User: A phenylalanine one place from the end of the chain marks this site on a bacterial BrnT family toxin. What does a minibinder need to sit there?

The target is: MQKGDNLLNFEWDEEKNQLNLKKHGIDFETAMLVFNDLQRIEIYDVEHSINEDRYNTIGMVHDVLFVVYTERKENIRLISARTATKTERSIYYDTDSYFG

The starting binder is: PDYVIIDLKVPPITKEQKRAVTFAAAREYGGDGYYLIYKDGGLFLVITDPAVARAMTPEDVEAYRQAFRRLVERVLQ

Advisor: Comparing mutants gives some clues. Every structure and binding outcome here is computed, and nothing is measured. Each mutant is judged against the working design, meaning the best so far, and all changes are in the binder.

User: What does Y38E/D40R do?

Advisor: Y38, on the binder's second strand, makes a backbone hydrogen bond with target E42, while D40, in the following loop, grazes target L38. Predicted affinity rises sharply, and this becomes the working design. The binder shifts, E38 keeps the backbone bond, and R40 hydrogen bonds to target Q39. Removing an acid near a rather acidic surface may help, but neither change is isolated.

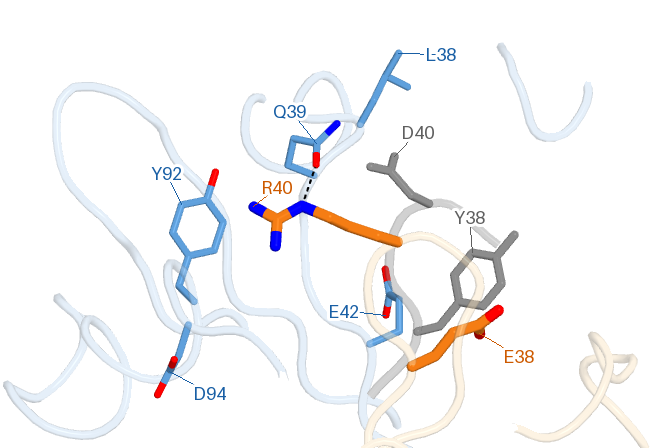
Y38E/D40R near target Q39 and E42, with old side chains gray, new ones orange and target residues blue. Only one of the repeated predictions is pictured each time, with dashes for its possible hydrogen bonds; the discussion ignores those that don't recur across predictions.

User: And R19K/F23I?

Advisor: Both sit on the binder's first helix, against target Y44. R19 also forms a salt bridge with target D53 and a hydrogen bond to Y55, while F23 reaches target V46. The pair is expected to help and is carried forward. K19 keeps the salt bridge, both residues still meet Y44, and binder I5 and D7 settle against target Y98. Smaller side chains may let the binder seat better.

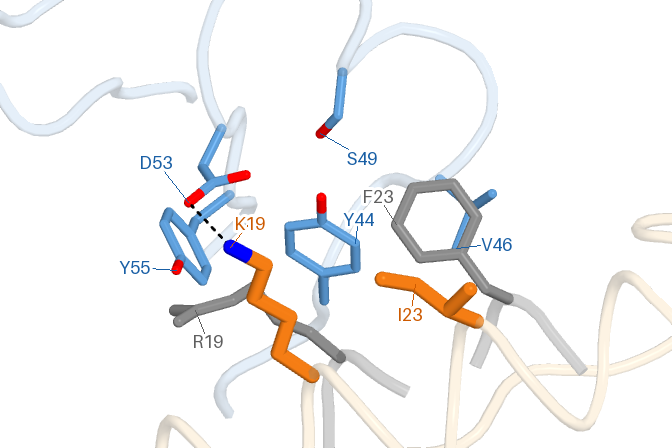
R19K/F23I beside target Y44, V46, D53 and Y55.

User: How does E38R/K39R fare?

Advisor: E38 pairs with the backbone of target E42. Binder K39 hydrogen bonds to target T95 and the backbones of Q39 and Y92, touches F99, and forms a salt bridge with D96. This mutant is a far poorer predicted binder. R38 gains a salt bridge to E42, but R39 loses D96 and F99. Arginine's broad tip may fit poorly where lysine's compact one reaches several partners.

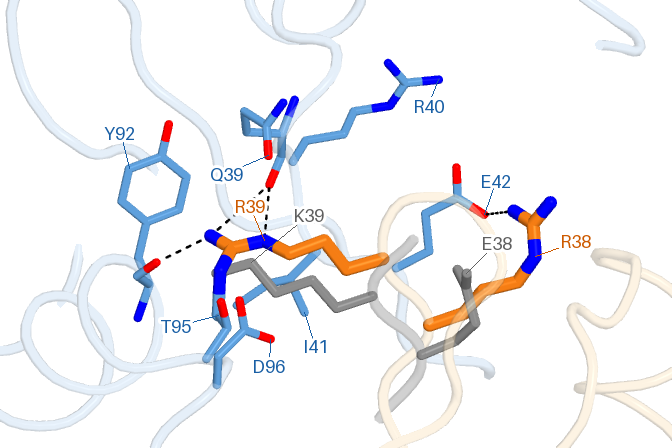
E38R/K39R with target Q39, E42, Y92, T95 and D96.

User: What about F44V?

Advisor: F44, on the binder's third strand, rests against target Y98 and F99. The change is predicted to weaken binding. Valine makes no lasting contact with the target, probably because it is too short to reach those two rings.

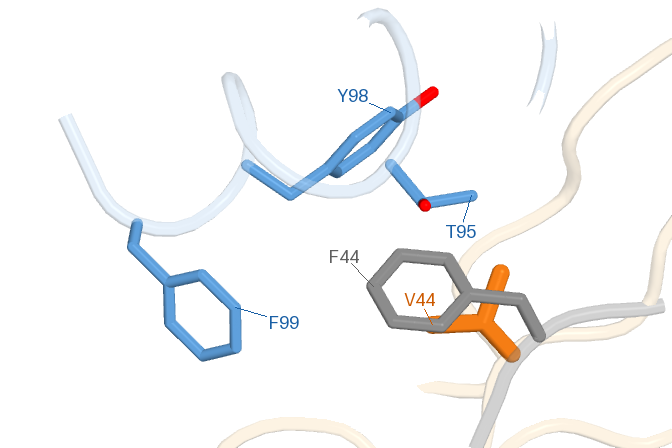
F44V near target Y98 and F99.

User: What happens with Y3S/K19I?

Advisor: Y3, in the binder's opening loop, lies along target T87, S90 and I91 and hydrogen bonds to D94. K19 meets target Y44 and D53. Predicted affinity falls. S3 only hydrogen bonds to target D96, and I19 touches target Y44 and Y55 with no salt bridge. Losing either the ring or the charge could be responsible.

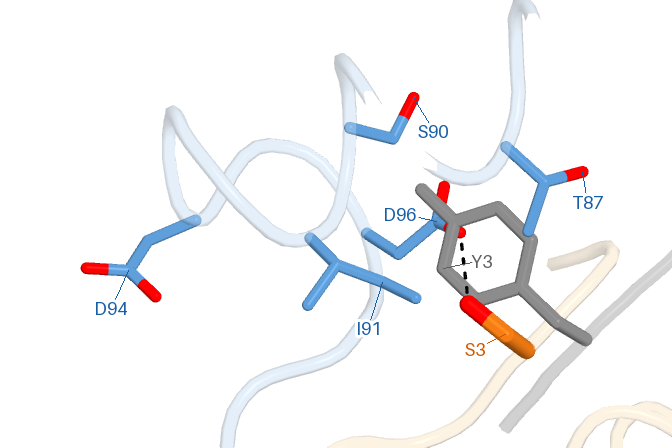
Y3S with target T87, S90, I91, D94 and D96.

User: And E38R/K39S?

Advisor: E38 holds the strand pairing with target E42, and K39 links target Q39 to Y92, T95 and D96. These changes are expected to hurt. R38 again adds a salt bridge to E42. S39 bonds to the backbones of target Q39 and R40 but loses Y92, T95 and D96, which suggests that it cannot span the gap.

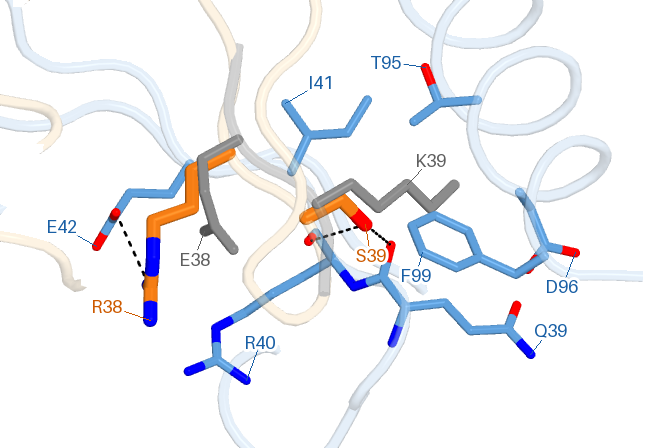
E38R/K39S beside target Q39, R40, E42, T95 and D96.

User: What does I5R/L36V do?

Advisor: I5, on the binder's first strand, nestles against target D94, T95 and Y98, while L36, on the second, brushes target E42 and I43. Predicted affinity decreases steeply. R5 has just a hydrogen bond to the D94 backbone, V36 remains marginal, and binder E38 loses its pairing with E42. A long, charged residue probably suits the isoleucine's niche poorly, though L36V may contribute.

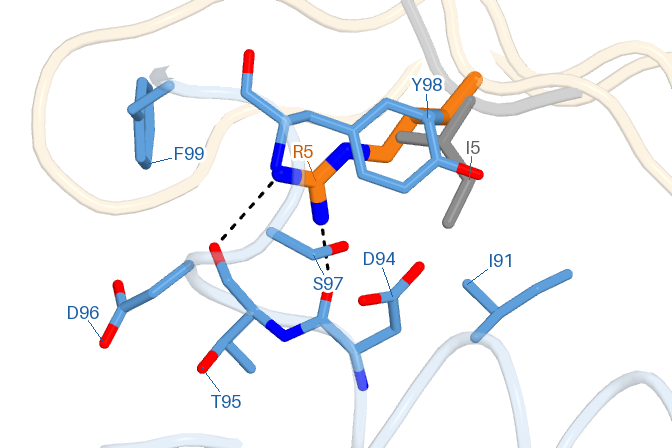
I5R among target D94, T95, Y98 and F99.

User: How about I23Y/A26W?

Advisor: On the binder's first helix, I23 touches target Y44 and A26 touches target V46. Predicted affinity is about the same, so the working design stays. Both new rings lie against V46, while binder I5 and D7 leave target Y98. There seems to be room for bulk here, with no net reward.

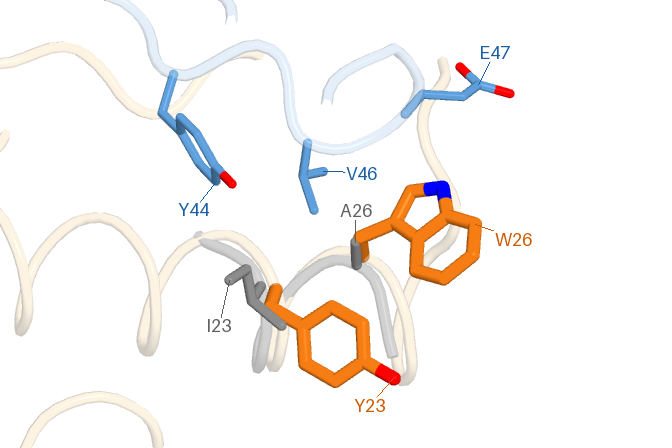
I23Y/A26W next to target Y44, V46 and E47.

User: And K19G/E38G?

Advisor: K19 contacts target Y44 and D53, and E38 bonds to target E42 through its backbone. The pair is predicted to weaken binding greatly. G19 has no stable contact and the binder shifts, although G38 keeps the backbone bond. Beyond the lost salt bridge, flexible glycines may loosen both helix and strand.

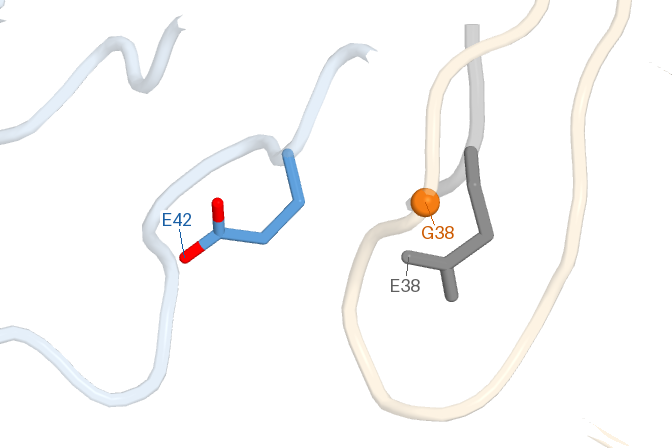
E38G beside target E42.

User: What happens with K18L?

Advisor: K18, on the binder's first helix, hydrogen bonds to the backbone of target E42. Predicted affinity increases, and L18 joins the working design. Leucine lies against target E42 and I43, and binder K39 picks up target I41. Covering this partly hydrophobic strand is apparently worth more than the hydrogen bond.

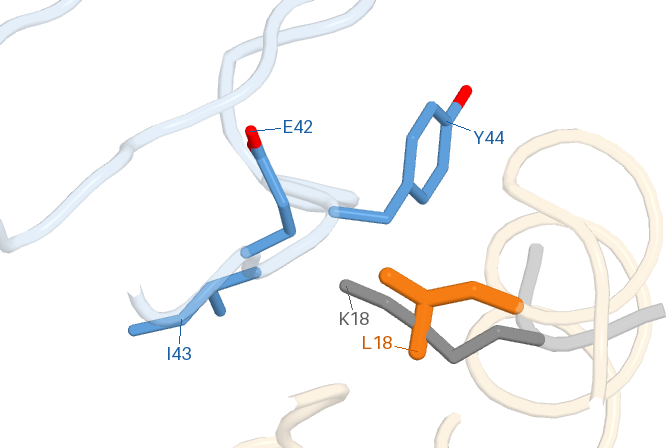
K18L with target E42, I43 and Y44.

User: How does T22R/I37W fare?

Advisor: T22, on the binder's first helix, sits against target Y44 and V46, and I37, on its second strand, against target I41 and I43. This is a much poorer predicted binder. It cannot be placed reliably on the target, so its contacts are unknown. One or both larger residues may crowd the middle of the interface.

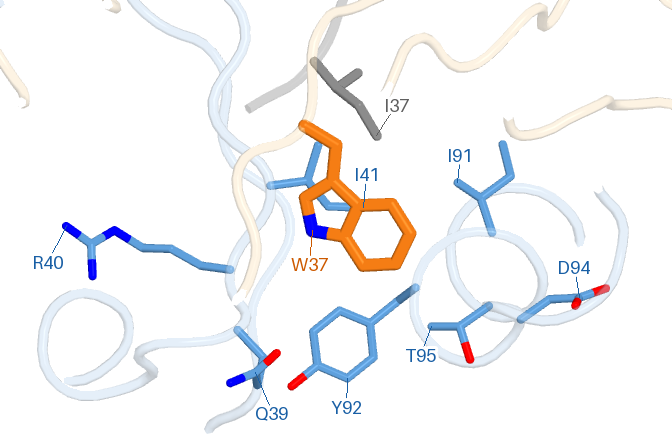
I37W near target I41, I91, Y92 and T95.

User: What about Y3Q/L36Y?

Advisor: Y3 covers target T87, S90, I91 and D94, while L36 only skims target E42 and I43. The mutant is expected to hurt binding. Q3 hydrogen bonds to S90 and the T87 backbone and still touches I91, but loses D94. Y36 stays peripheral, and binder I5 leaves target D94 and Y98. Glutamine may be a poor substitute for a flat ring along this helix.

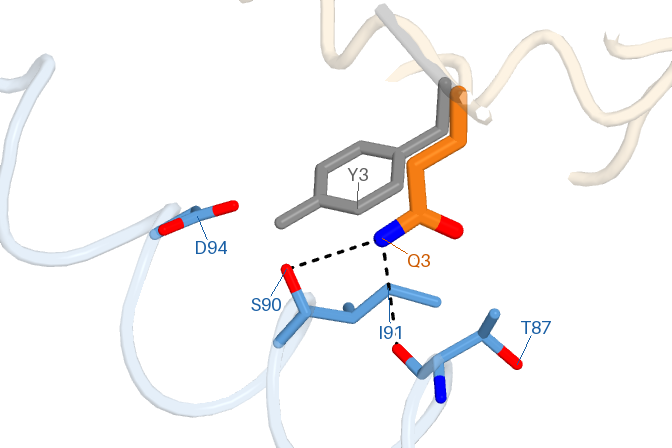
Y3Q beside target T87, S90, I91 and D94.

User: And Y3R/K39N?

Advisor: Y3 lies on that same helix, and K39 spans from target Q39 and I41 to Y92, T95, D96 and F99. Predicted affinity decreases. R3 bonds to target S90 and forms a salt bridge with D94, but leaves T87 and I91. N39 reaches T95 and the backbones of target Q39 and R40, without the D96 salt bridge. Either loss might outweigh the new bonds.

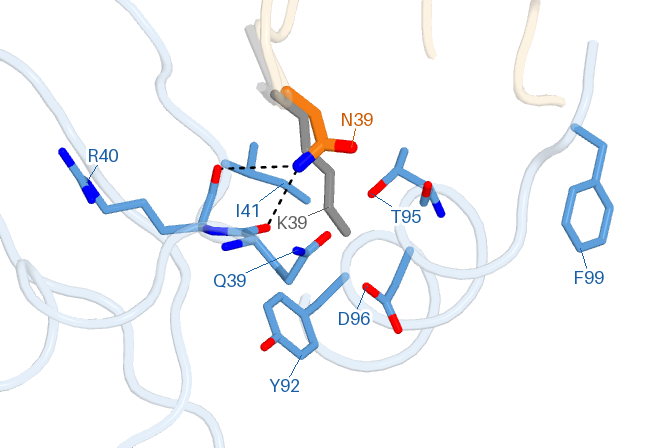
K39N with target Q39, R40, T95 and D96.

User: What does K19R do alone?

Advisor: K19 leans on target Y44 and pairs with D53. Predicted affinity is essentially unchanged, and lysine stays. Arginine makes the same contacts, so either positive residue seems to serve. This hints that F23I drives the earlier R19K/F23I gain, although the binder now also differs at position 18.

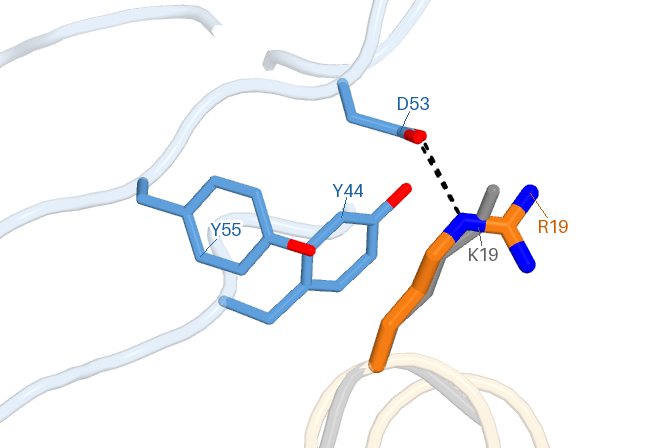
K19R near target Y44, D53 and Y55.

User: How about L18E/K39H?

Advisor: L18 covers target E42 and I43, and K39 holds its network around target Q39, T95 and D96. Predicted affinity falls sharply. E18 hardly meets the target, and H39 loses the bonds to target Y92, T95 and D96. An acid beside E42 and a short, mostly neutral histidine near D96 are both plausible causes.

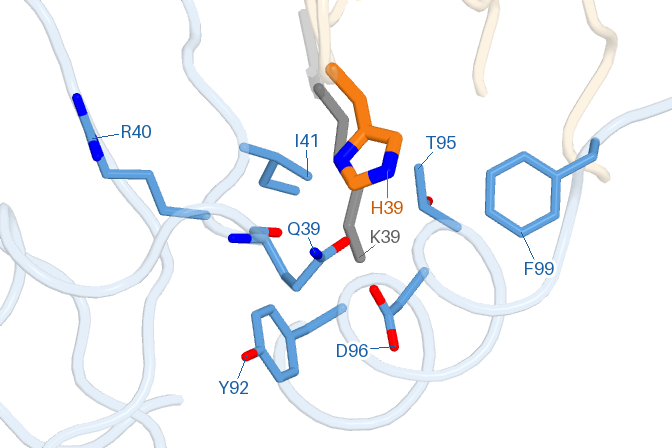
K39H among target Q39, I41, Y92, T95 and D96.

User: And L18A/I23F?

Advisor: L18 rests on target E42 and I43, and I23 on target Y44. The pair is expected to hurt a great deal. A18 makes no steady contact, and F23 meets target V46 instead of Y44. Losing leucine's coverage probably matters, but the phenylalanine may share the blame.

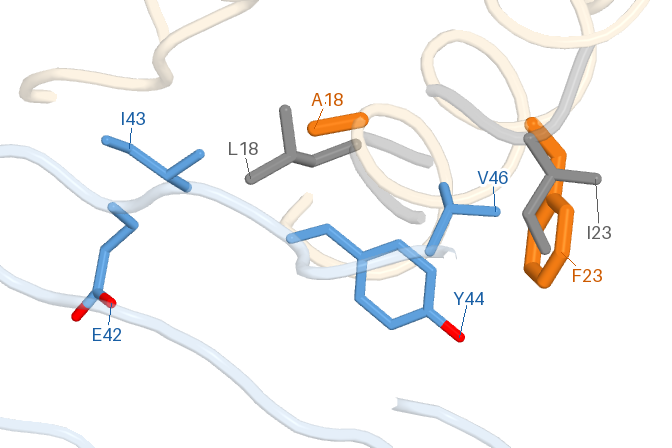
L18A/I23F with target E42, I43, Y44 and V46.

User: What happens with I23T?

Advisor: I23 lies against target Y44. Predicted binding holds about level, and isoleucine stays. Threonine only grazes target Y44 and V46, suggesting that close packing from this position is dispensable.

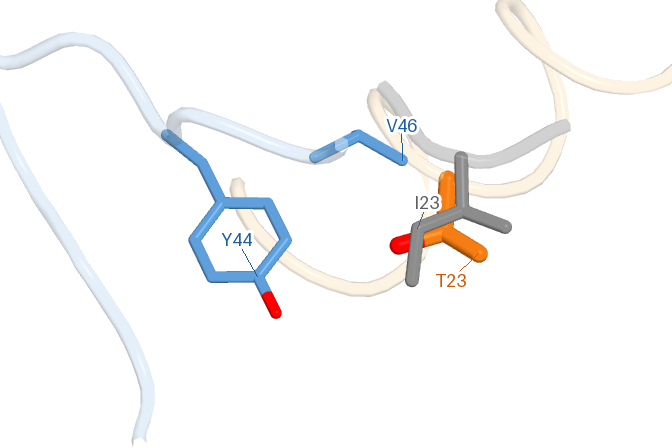
I23T beside target Y44 and V46.

User: Which design comes out best, and what does this target want?

Advisor: The best carries K18L/R19K/F23I/Y38E/D40R. It is a far better predicted binder than the start, with a confidently modelled interface.

Its sequence is: PDYVIIDLKVPPITKEQLKAVTIAAAREYGGDGYYLIEKRGGLFLVITDPAVARAMTPEDVEAYRQAFRRLVERVLQ

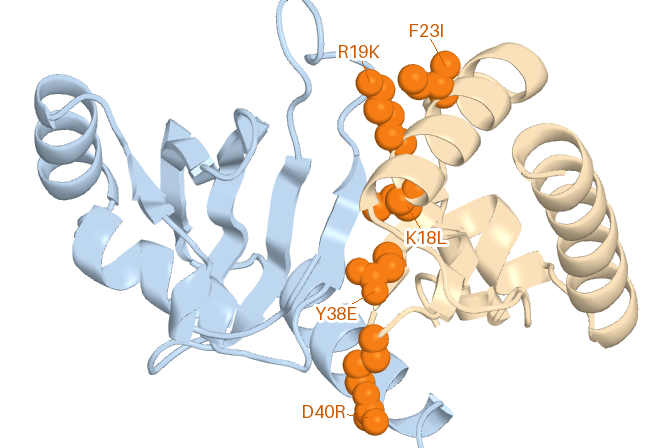
The whole final complex, with the target pale blue, the binder pale orange and side chains that differ from the start as orange spheres.

The predictions favor a binder strand paired with target E42 through the backbone of position 38, flanked by isoleucine at 37 against target I41 and I43, and lysine at 39 reaching target Q39, Y92, T95 and D96. Every mutant replacing that lysine fares worse, though each has a second change. Glutamate at 38 and arginine at 40 are favored as a pair.

On the binder's first helix, they favor leucine at 18 over target I43 and a positive residue at 19 for target D53. The best design also keeps K15 paired with target E71 and a compact T22 against target Y44. Position 23 is more tolerant, and the contacts do not explain why phenylalanine there seems less suitable.

Near the target's C-terminus, the predictions favor binder Y3 along the helix, hydrophobic I5 beside it, and aromatic F44 against target Y98 and F99. They argue against shrinking F44 and, on the evidence of paired changes, against bulk at binder positions 22 and 37, glycine at 19 and 38, arginine at 5, and a tiny or acidic residue at 18.